Target, the multi-ubiquitin domain-containing protein from Mesorhizobium: MSGKYEFRYGDTKVDSDQEFMTGAQIKAAIKTLVPAFDPSQDLVLEGRGNDADQVITDDQSVDLSHKHGGPKQFFSRPPTNFGGRA

Starting nanobody, numbered sequentially along the chain: EVQLVESGGGVVQPGGSLRLSCAASGFTISDSIMYWYRQAAGIERELIASIFSGNFKVYVKSVKGRFTISRDNSENTMYLQMNSLRAEDTGLYYCAKNFVDYSDDYGRILFGYEYWGQGTLVTVSS

Folding the sequences together gives this model.
């Protein structure tokens, strides 16, 4: 079944059957569809109007329901914090 | 110890079907983001499907509508049902799972670091 919700990463549309997705889930979906995706970078939700861009943490739940301005738009940005990496 | 063991590959004619299995141990499959990859000769490994903890699934365009990823949490096993198979689907199929870093109390998925199985071969030819 096609998803009832969507978001975008660059020019790529991602359909979801979940209204809420965590940052980790959003990254994994993008990774599947976008070969060049670098999941080590911060996932950023683009702000609309006067709203600031928002870094989405892996644990953070994002509401994908459609609101004014259409589907949410994400992009990647180099991280500002060190993570536990091996 | 995390282990992934793929099975169910074989030789099949175009238009046929196969069901692949990925038996997991050392972690709970229902709590994880899991992937299927494939690798044809002379080509880099290609991520083709993923399944999430809430049964949300993502497929690349080349397999969407023909392949179905699923899991059986009681058997800790992921499946890939492959229908309407074509010669271009020939390759070695791997399941995979991200490493998780527990240095913070929540467990952080380490993208770019995966556990892999040894793969199961699918050959589609007449």
């Amino acid at each position: 079944m096609s998803g009832k919700y969507e978001f975008r990463y660059g020019d790529t549309k991602v359909d979801s059957d979940q209204e809420f997705m965590t940052g980790a889930q959003i990254k994994a979906a993008i990774k599947t569809l976008v070969p060049a995706f670098d999941p080590s970078q911060d996932l950023v939700l683009e702000g609309r109007g006067n709203d600031a861009d928002q870094v989405i943490t892996d644990d953070q739940s994002v509401d994908l329901s459609h609101k004014h301005g259409g589907p949410k738009q994400f992009f990647s940005r180099p991280p500002t914090n060190f993570g536990g990496r091996a | 110890e995390v282990q992934l063991v793929e099975s169910g590959g074989g030789v099949v004619q175009p238009g046929g079907s196969l069901r692949l299995s990925c038996a997991a141990s050392g972690f709970t499959i229902s709590d994880s983001i899991m992937y299927w990859y494939r690798q044809a000769a002379g080509i880099e490994r290609e991520l083709i499907a993923s399944i999430f903890s809430g049964n949300f699934k993502v497929y690349v365009k080349s397999v969407k509508g023909r392949f179905t990823i699923s899991r059986d949490n009681s058997e800790n096993t992921m499946y890939l049902q492959m229908n309407s198979l074509r010669a271009e689907d020939t390759g070695l199929y791997y399941c995979a799972k991200n490493f998780v870093d527990y240095s913070d109390d929540y467990g952080r998925i380490l993208f770019g670091y995966e556990y892999w199985g040894q793969g199961t071969l699918v050959t589609v030819s007449s």

All structures and outcomes here come from computation, and no affinity is measured.

## Trial 1: position 109

The first swap is I to Y at position 109 in the binder's CDR3, where the isoleucine only grazes target A24 and D58. Predicted affinity is about the same, so the starting design remains the parent sequence. The tyrosine just brushes target S40, probably too lightly to matter.

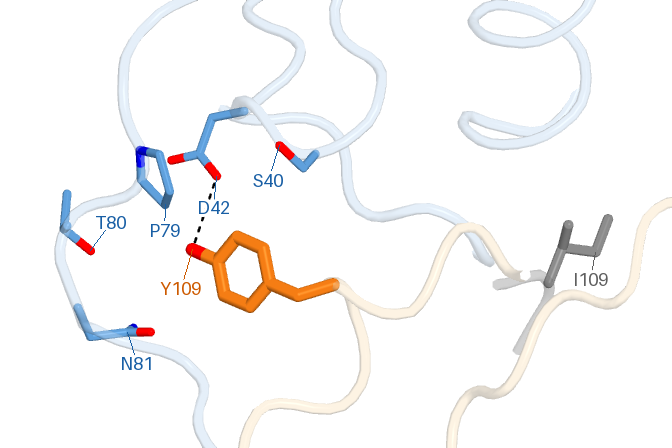
I to Y at position 109 (old side chain gray, new orange), with the old binder overlaid on the new pose and target S40, D42 and P79 in blue. The close-ups each come from a single predicted structure, whose polar contacts are dashed; a bond that most other predictions lack is treated as absent in the text.

## Trial 2: positions 52 and 111

F to R at position 52 in CDR2 comes with F to V at position 111 in CDR3. F52 rests on target Q25, A28 and A29, and F111 on target K27, A28 and P39. Computed binding goes down, and both swaps are dropped. The variant has no reliable pose. A charge facing alanines or a smaller side chain at 111 could each be responsible.

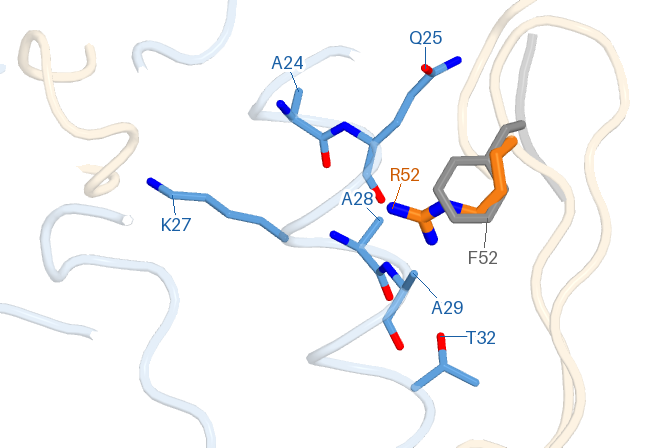
F to R at position 52, overlaid on the earlier pose beside target Q25, A28 and A29.

## Trial 3: position 33

I to V at position 33 trims a CDR1 side chain lying against target A24 and A28. Predicted affinity is lower, and I33 stays. The binder can no longer be placed with confidence; reaching these small helical residues may require the longer isoleucine.

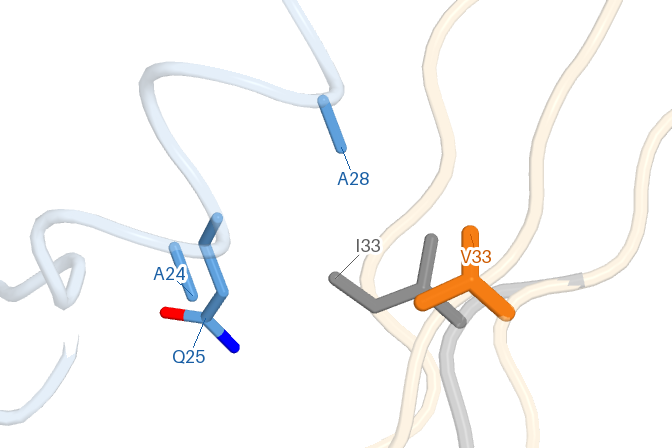
I to V at position 33, with target A24, Q25 and A28.

## Trial 4: positions 50 and 106

This trial pairs S to D at position 50 in CDR2 with Y to R at position 106 in CDR3. The serine hydrogen-bonds to target T32, while the tyrosine has no lasting contact. The pair lowers predicted affinity and is discarded. No dependable pose emerges. Burying an aspartate against the target helix is a plausible cost, though the swaps are not separated.

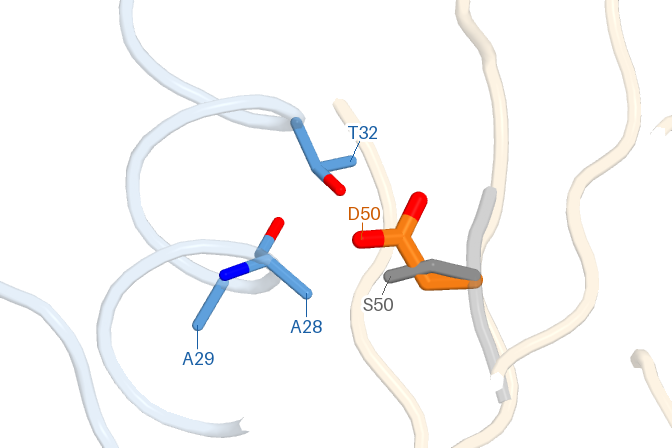
S to D at position 50, overlaid on the earlier pose near target A28, A29 and T32.

## Trial 5: position 52

F to I at position 52 replaces the ring on target Q25, A28 and A29 with a smaller, branched side chain. Computed binding goes up sharply, and this becomes the parent sequence. I52 touches the same residues, but the surrounding interface grows: binder I33 reaches target Q25, and binder Y37 and S53 hydrogen-bond to target K31 and Q18, respectively. Less bulk probably lets the binder settle more snugly on the helix.

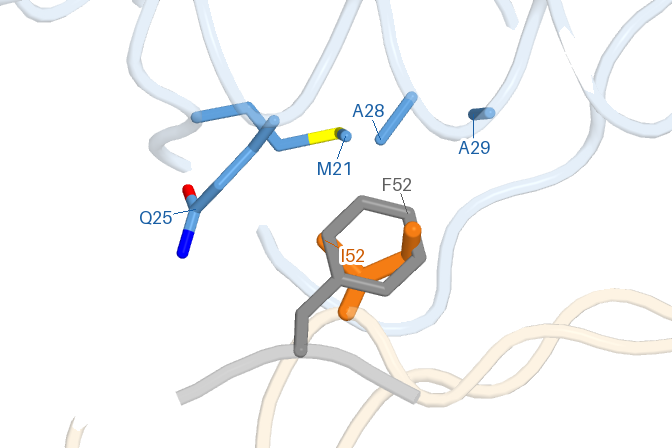
F to I at position 52, with target M21, Q25, A28 and A29.

## Trial 6: positions 50 and 56

Both swaps fall in CDR2: S to K at position 50 and F to Y at position 56. S50 hydrogen-bonds to target T32, and F56 covers target D15, S16, Q18, M21 and A29. Predicted affinity is much lower, so neither is kept. With the pose uncertain, contacts offer no explanation, although a long, charged lysine is chemically the more drastic change.

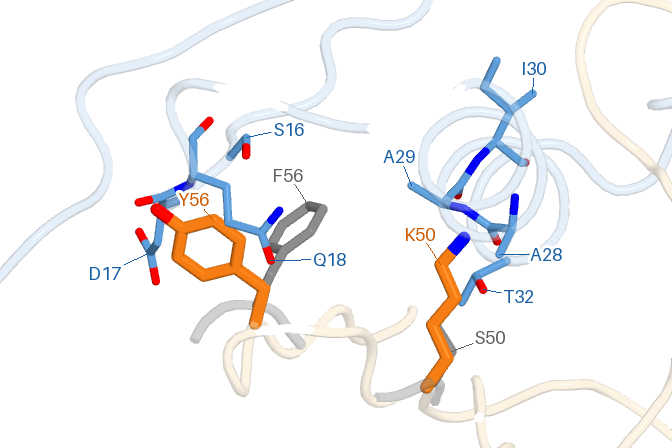
S to K at position 50 and F to Y at position 56, overlaid on the earlier pose with target S16, Q18, A29 and T32.

## Trial 7: positions 109 and 111

I to Y at position 109 returns alongside F to W at position 111. I109 skims target A24 and D58, while F111 sits against target K27, A28, K31 and P39. Predicted affinity is higher, and both swaps enter the parent sequence.

W111 spans target A24, K27, P39, S40 and D58 and hydrogen-bonds to that aspartate. Y109 lies on target A24 and D58, bonding to the latter through its own backbone. Binder G107 adds a backbone-to-backbone hydrogen bond with target D58, and binder S103 meets target D59, though binder F56 leaves target A29. The broader indole, with a donor that phenylalanine lacks, may anchor CDR3 on this target loop, but the trial isolates neither swap.

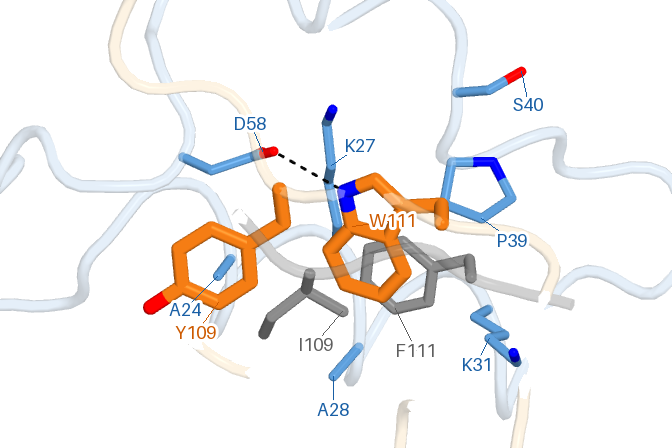
I to Y at position 109 and F to W at position 111, with target A24, K27, P39, S40 and D58.

## Trial 8: positions 56 and 111

F to H at position 56 is combined with W to K at position 111. F56 lies across target D15, S16, D17 and M21, and W111 links the target helix to the P39 and D58 loops. Computed binding goes down, leaving the parent sequence as it is.

H56 touches target S16 and Q18 and hydrogen-bonds to the D15 backbone, but K111 finds no stable partner. Binder Y109 shifts from target A24 to P39 and S40, and binder S103 loses target D59. Losing the indole is a likely cost, though the histidine may contribute.

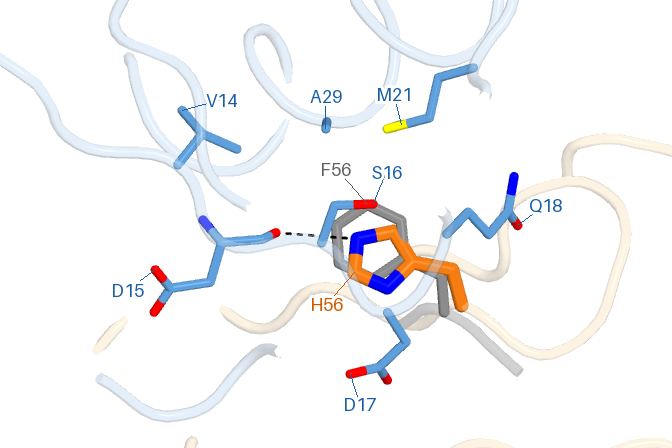
F to H at position 56, with target D15, S16, Q18 and M21.

## Trial 9: position 52

I to F at position 52 restores the original ring where isoleucine now contacts target Q25 and A28. Predicted affinity is far lower, and I52 is retained. The phenylalanine touches target Q25, A28 and A29, so missing contacts do not explain the drop. As in trial 5, shape seems to matter more.

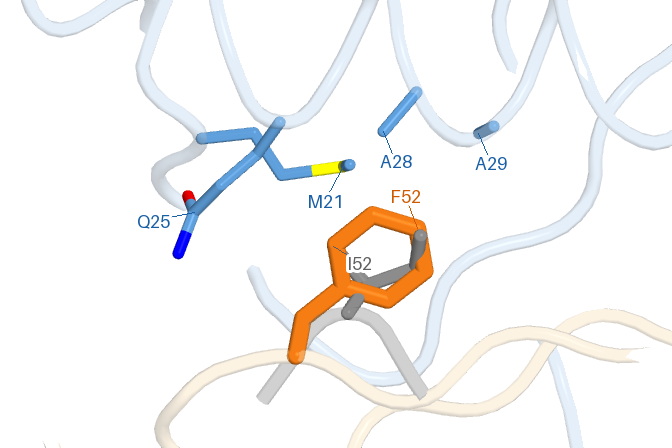
I to F at position 52, beside target Q25, A28 and A29.

## Trial 10: position 58

V to T at position 58 puts a hydroxyl in place of a methyl in CDR2, where valine nestles among target A29, T32 and L33. Computed binding goes down, and the swap is dropped. Threonine keeps target T32 and L33 but loses A29, which binder F56 picks up; binder I33 gains target A24. This largely nonpolar patch probably compensates poorly for burying a hydroxyl.

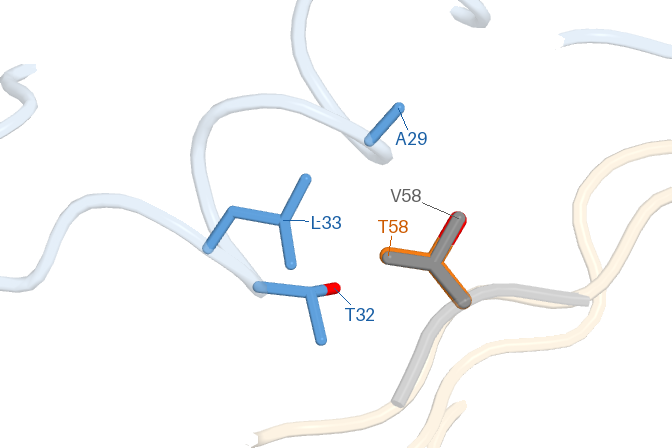
V to T at position 58, with target A29, T32 and L33.

## Trial 11: position 52

I to W at position 52 sets the largest aromatic side chain where isoleucine meets target Q25 and A28. Computed binding goes down steeply, so I52 stays. No trustworthy pose is found, but the result fits the idea that large rings crowd this face of the helix.

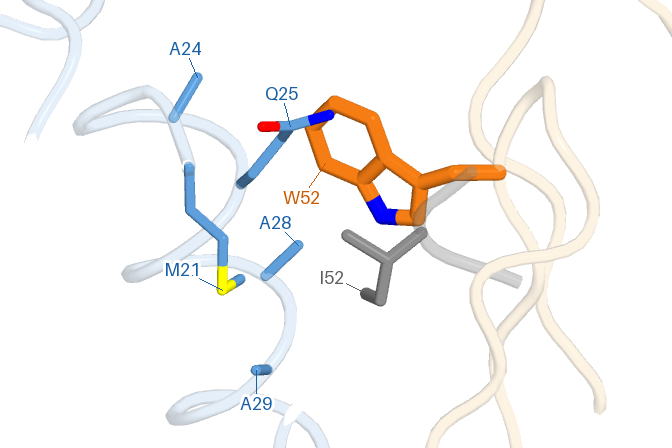
I to W at position 52, with target A24, Q25, A28 and A29.

## Trial 12: position 111

W to V at position 111 shrinks the residue contacting target A24, K27, P39, S40 and D58. With predicted affinity lower, the parent sequence keeps W111. Valine reaches only target P39 and S40. The hydrogen bonds from binder positions 111 and 107 to target D58 disappear, as does binder S103's contact with target D59. This suggests that tryptophan also steadies the neighbouring stretch of CDR3.

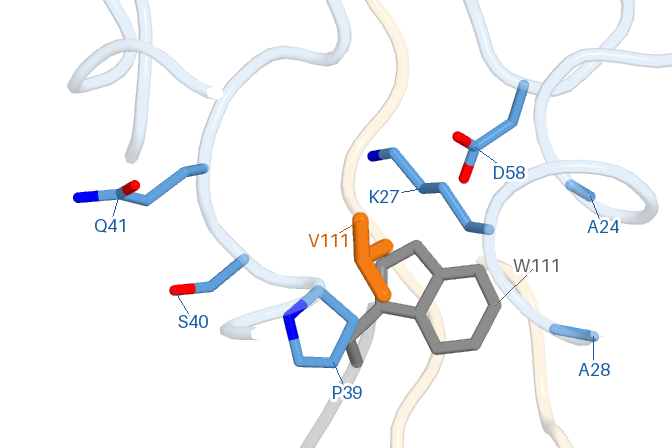
W to V at position 111, with target K27, P39, S40 and D58.

## Trial 13: position 59

Y to F at position 59 removes the hydroxyl from a CDR2 residue in glancing contact with target L33. Computed binding holds roughly level, and the swap is not adopted. The phenylalanine is equally peripheral, so the hydroxyl appears to contribute little.

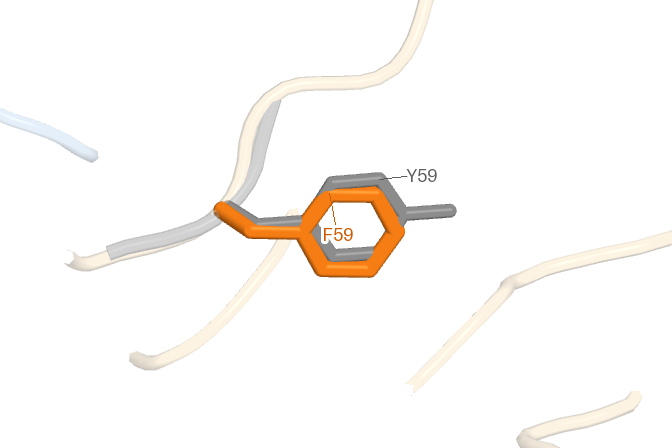
Y to F at position 59, with no target residue near enough to draw.

## Trial 14: position 106

Y to S at position 106 takes away a CDR3 ring that now just brushes target T57. Predicted affinity hardly moves, and the parent sequence is unchanged. Serine makes the same faint contact, suggesting that the ring is dispensable.

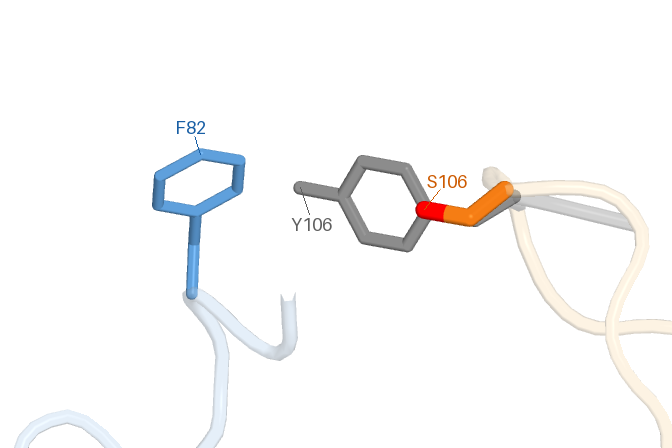
Y to S at position 106, with target F82.

## Trial 15: position 57

K to A at position 57 removes a charged CDR2 side chain with no persistent target contact. Computed binding goes up, and A57 joins the parent sequence. The alanine has no steady partner either. Elsewhere, binder I33 gains target A24 and binder S103 loses target D59. These contacts do not explain the gain, which might reflect charge or loop shape.

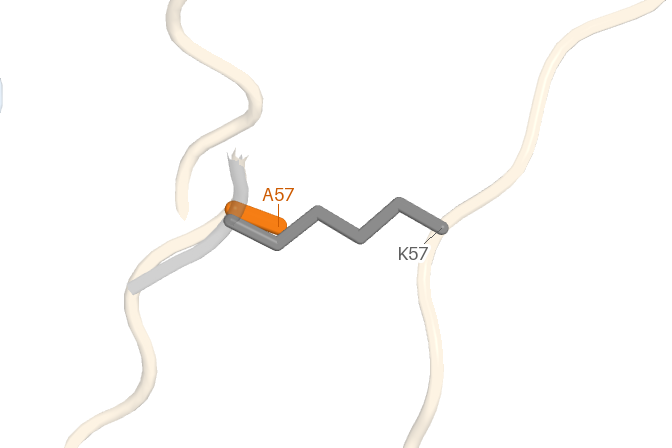
K to A at position 57, with no target residue close enough to show.

## Trial 16: positions 35 and 52

Y to R at position 35 in CDR1 accompanies I to F at position 52. Y35 leans on target A28, and I52 on target Q25, A28 and A29. Predicted affinity is much lower, and both swaps are rejected. The variant has no well-defined pose. F52 alone is costly in trial 9, so the arginine's share is unknown.

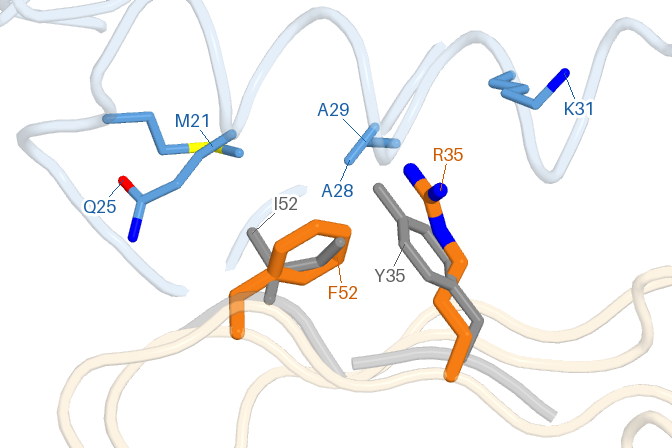
Y to R at position 35 and I to F at position 52, with target Q25, A28, A29 and K31.

## Trial 17: position 56

F to Y at position 56 adds a hydroxyl to the ring covering target D15, S16, D17, Q18 and M21. Computed binding is essentially unchanged, and F56 stays. Tyrosine keeps those contacts and hydrogen-bonds to the target D15 backbone, perhaps only replacing a bond to water. Although the parent sequence differs, this tolerance points to K50 as the likelier problem in trial 6.

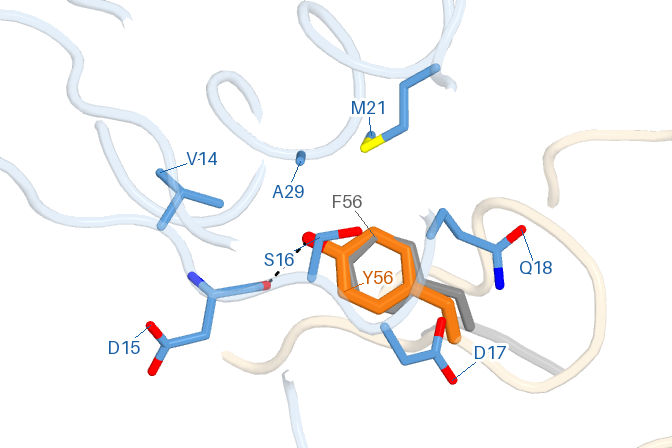
F to Y at position 56, with target D15, S16, D17, Q18 and M21.

## Trial 18: position 50

S to I at position 50 exchanges the hydroxyl bonded to target T32 for a larger hydrophobic group. Predicted affinity is lower, and S50 is retained. Isoleucine contacts target A28 and K31, and binder I52, F56 and V58 gain target A24, Q25 and A28, respectively. However, the hydrogen bond is gone, and binder I33 loses target A24, Q25 and A28. Together with the aspartate and lysine variants, this suggests a site suited to a small, neutral, polar residue.

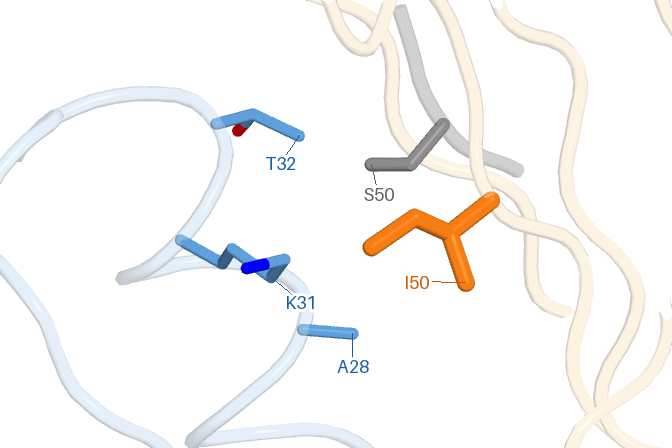
S to I at position 50, with target A28, K31 and T32.

## What the predictions favor

The best design comes from trial 15, with far higher predicted affinity than the start. It carries F to I at position 52, K to A at position 57, I to Y at position 109 and F to W at position 111.

Final sequence: EVQLVESGGGVVQPGGSLRLSCAASGFTISDSIMYWYRQAAGIERELIASIISGNFAVYVKSVKGRFTISRDNSENTMYLQMNSLRAEDTGLYYCAKNFVDYSDDYGRYLWGYEYWGQGTLVTVSS

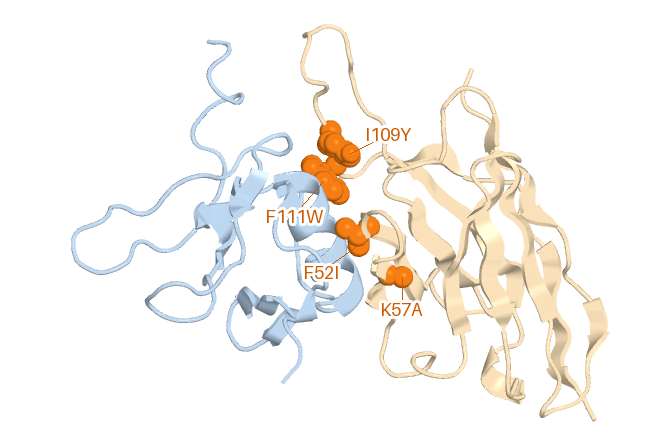
The final complex, with the target pale blue, the binder pale orange and side chains that differ from the start as orange spheres.

The predictions favor a close, mostly nonpolar fit along the target helix from A24 to L33. Binder I33, I52 and V58 supply branched aliphatic side chains, supported by Y35 and framework L47. Polar contacts surround them: binder S50 bonds to target T32, binder S53 to target Q18, and binder Y37 and E114 engage target K31 through a hydrogen bond and a salt bridge.

Aromatic residues are favored on either flank. Phenylalanine or tyrosine at binder position 56 covers target D15 to Q18 and M21, while binder W111, alongside Y109, connects the helix to target D58. Alanine is preferred over lysine at binder position 57 for unclear reasons, and positions 59 and 106 tolerate the single swaps tried.

In the binder, the predictions argue against aromatic bulk at 52, a shorter side chain at 33, a hydroxyl at 58, a larger residue at 50 and a small one at 111. New charges at 35, 50, 52 or 111 also look unfavorable, though that evidence comes only from paired swaps.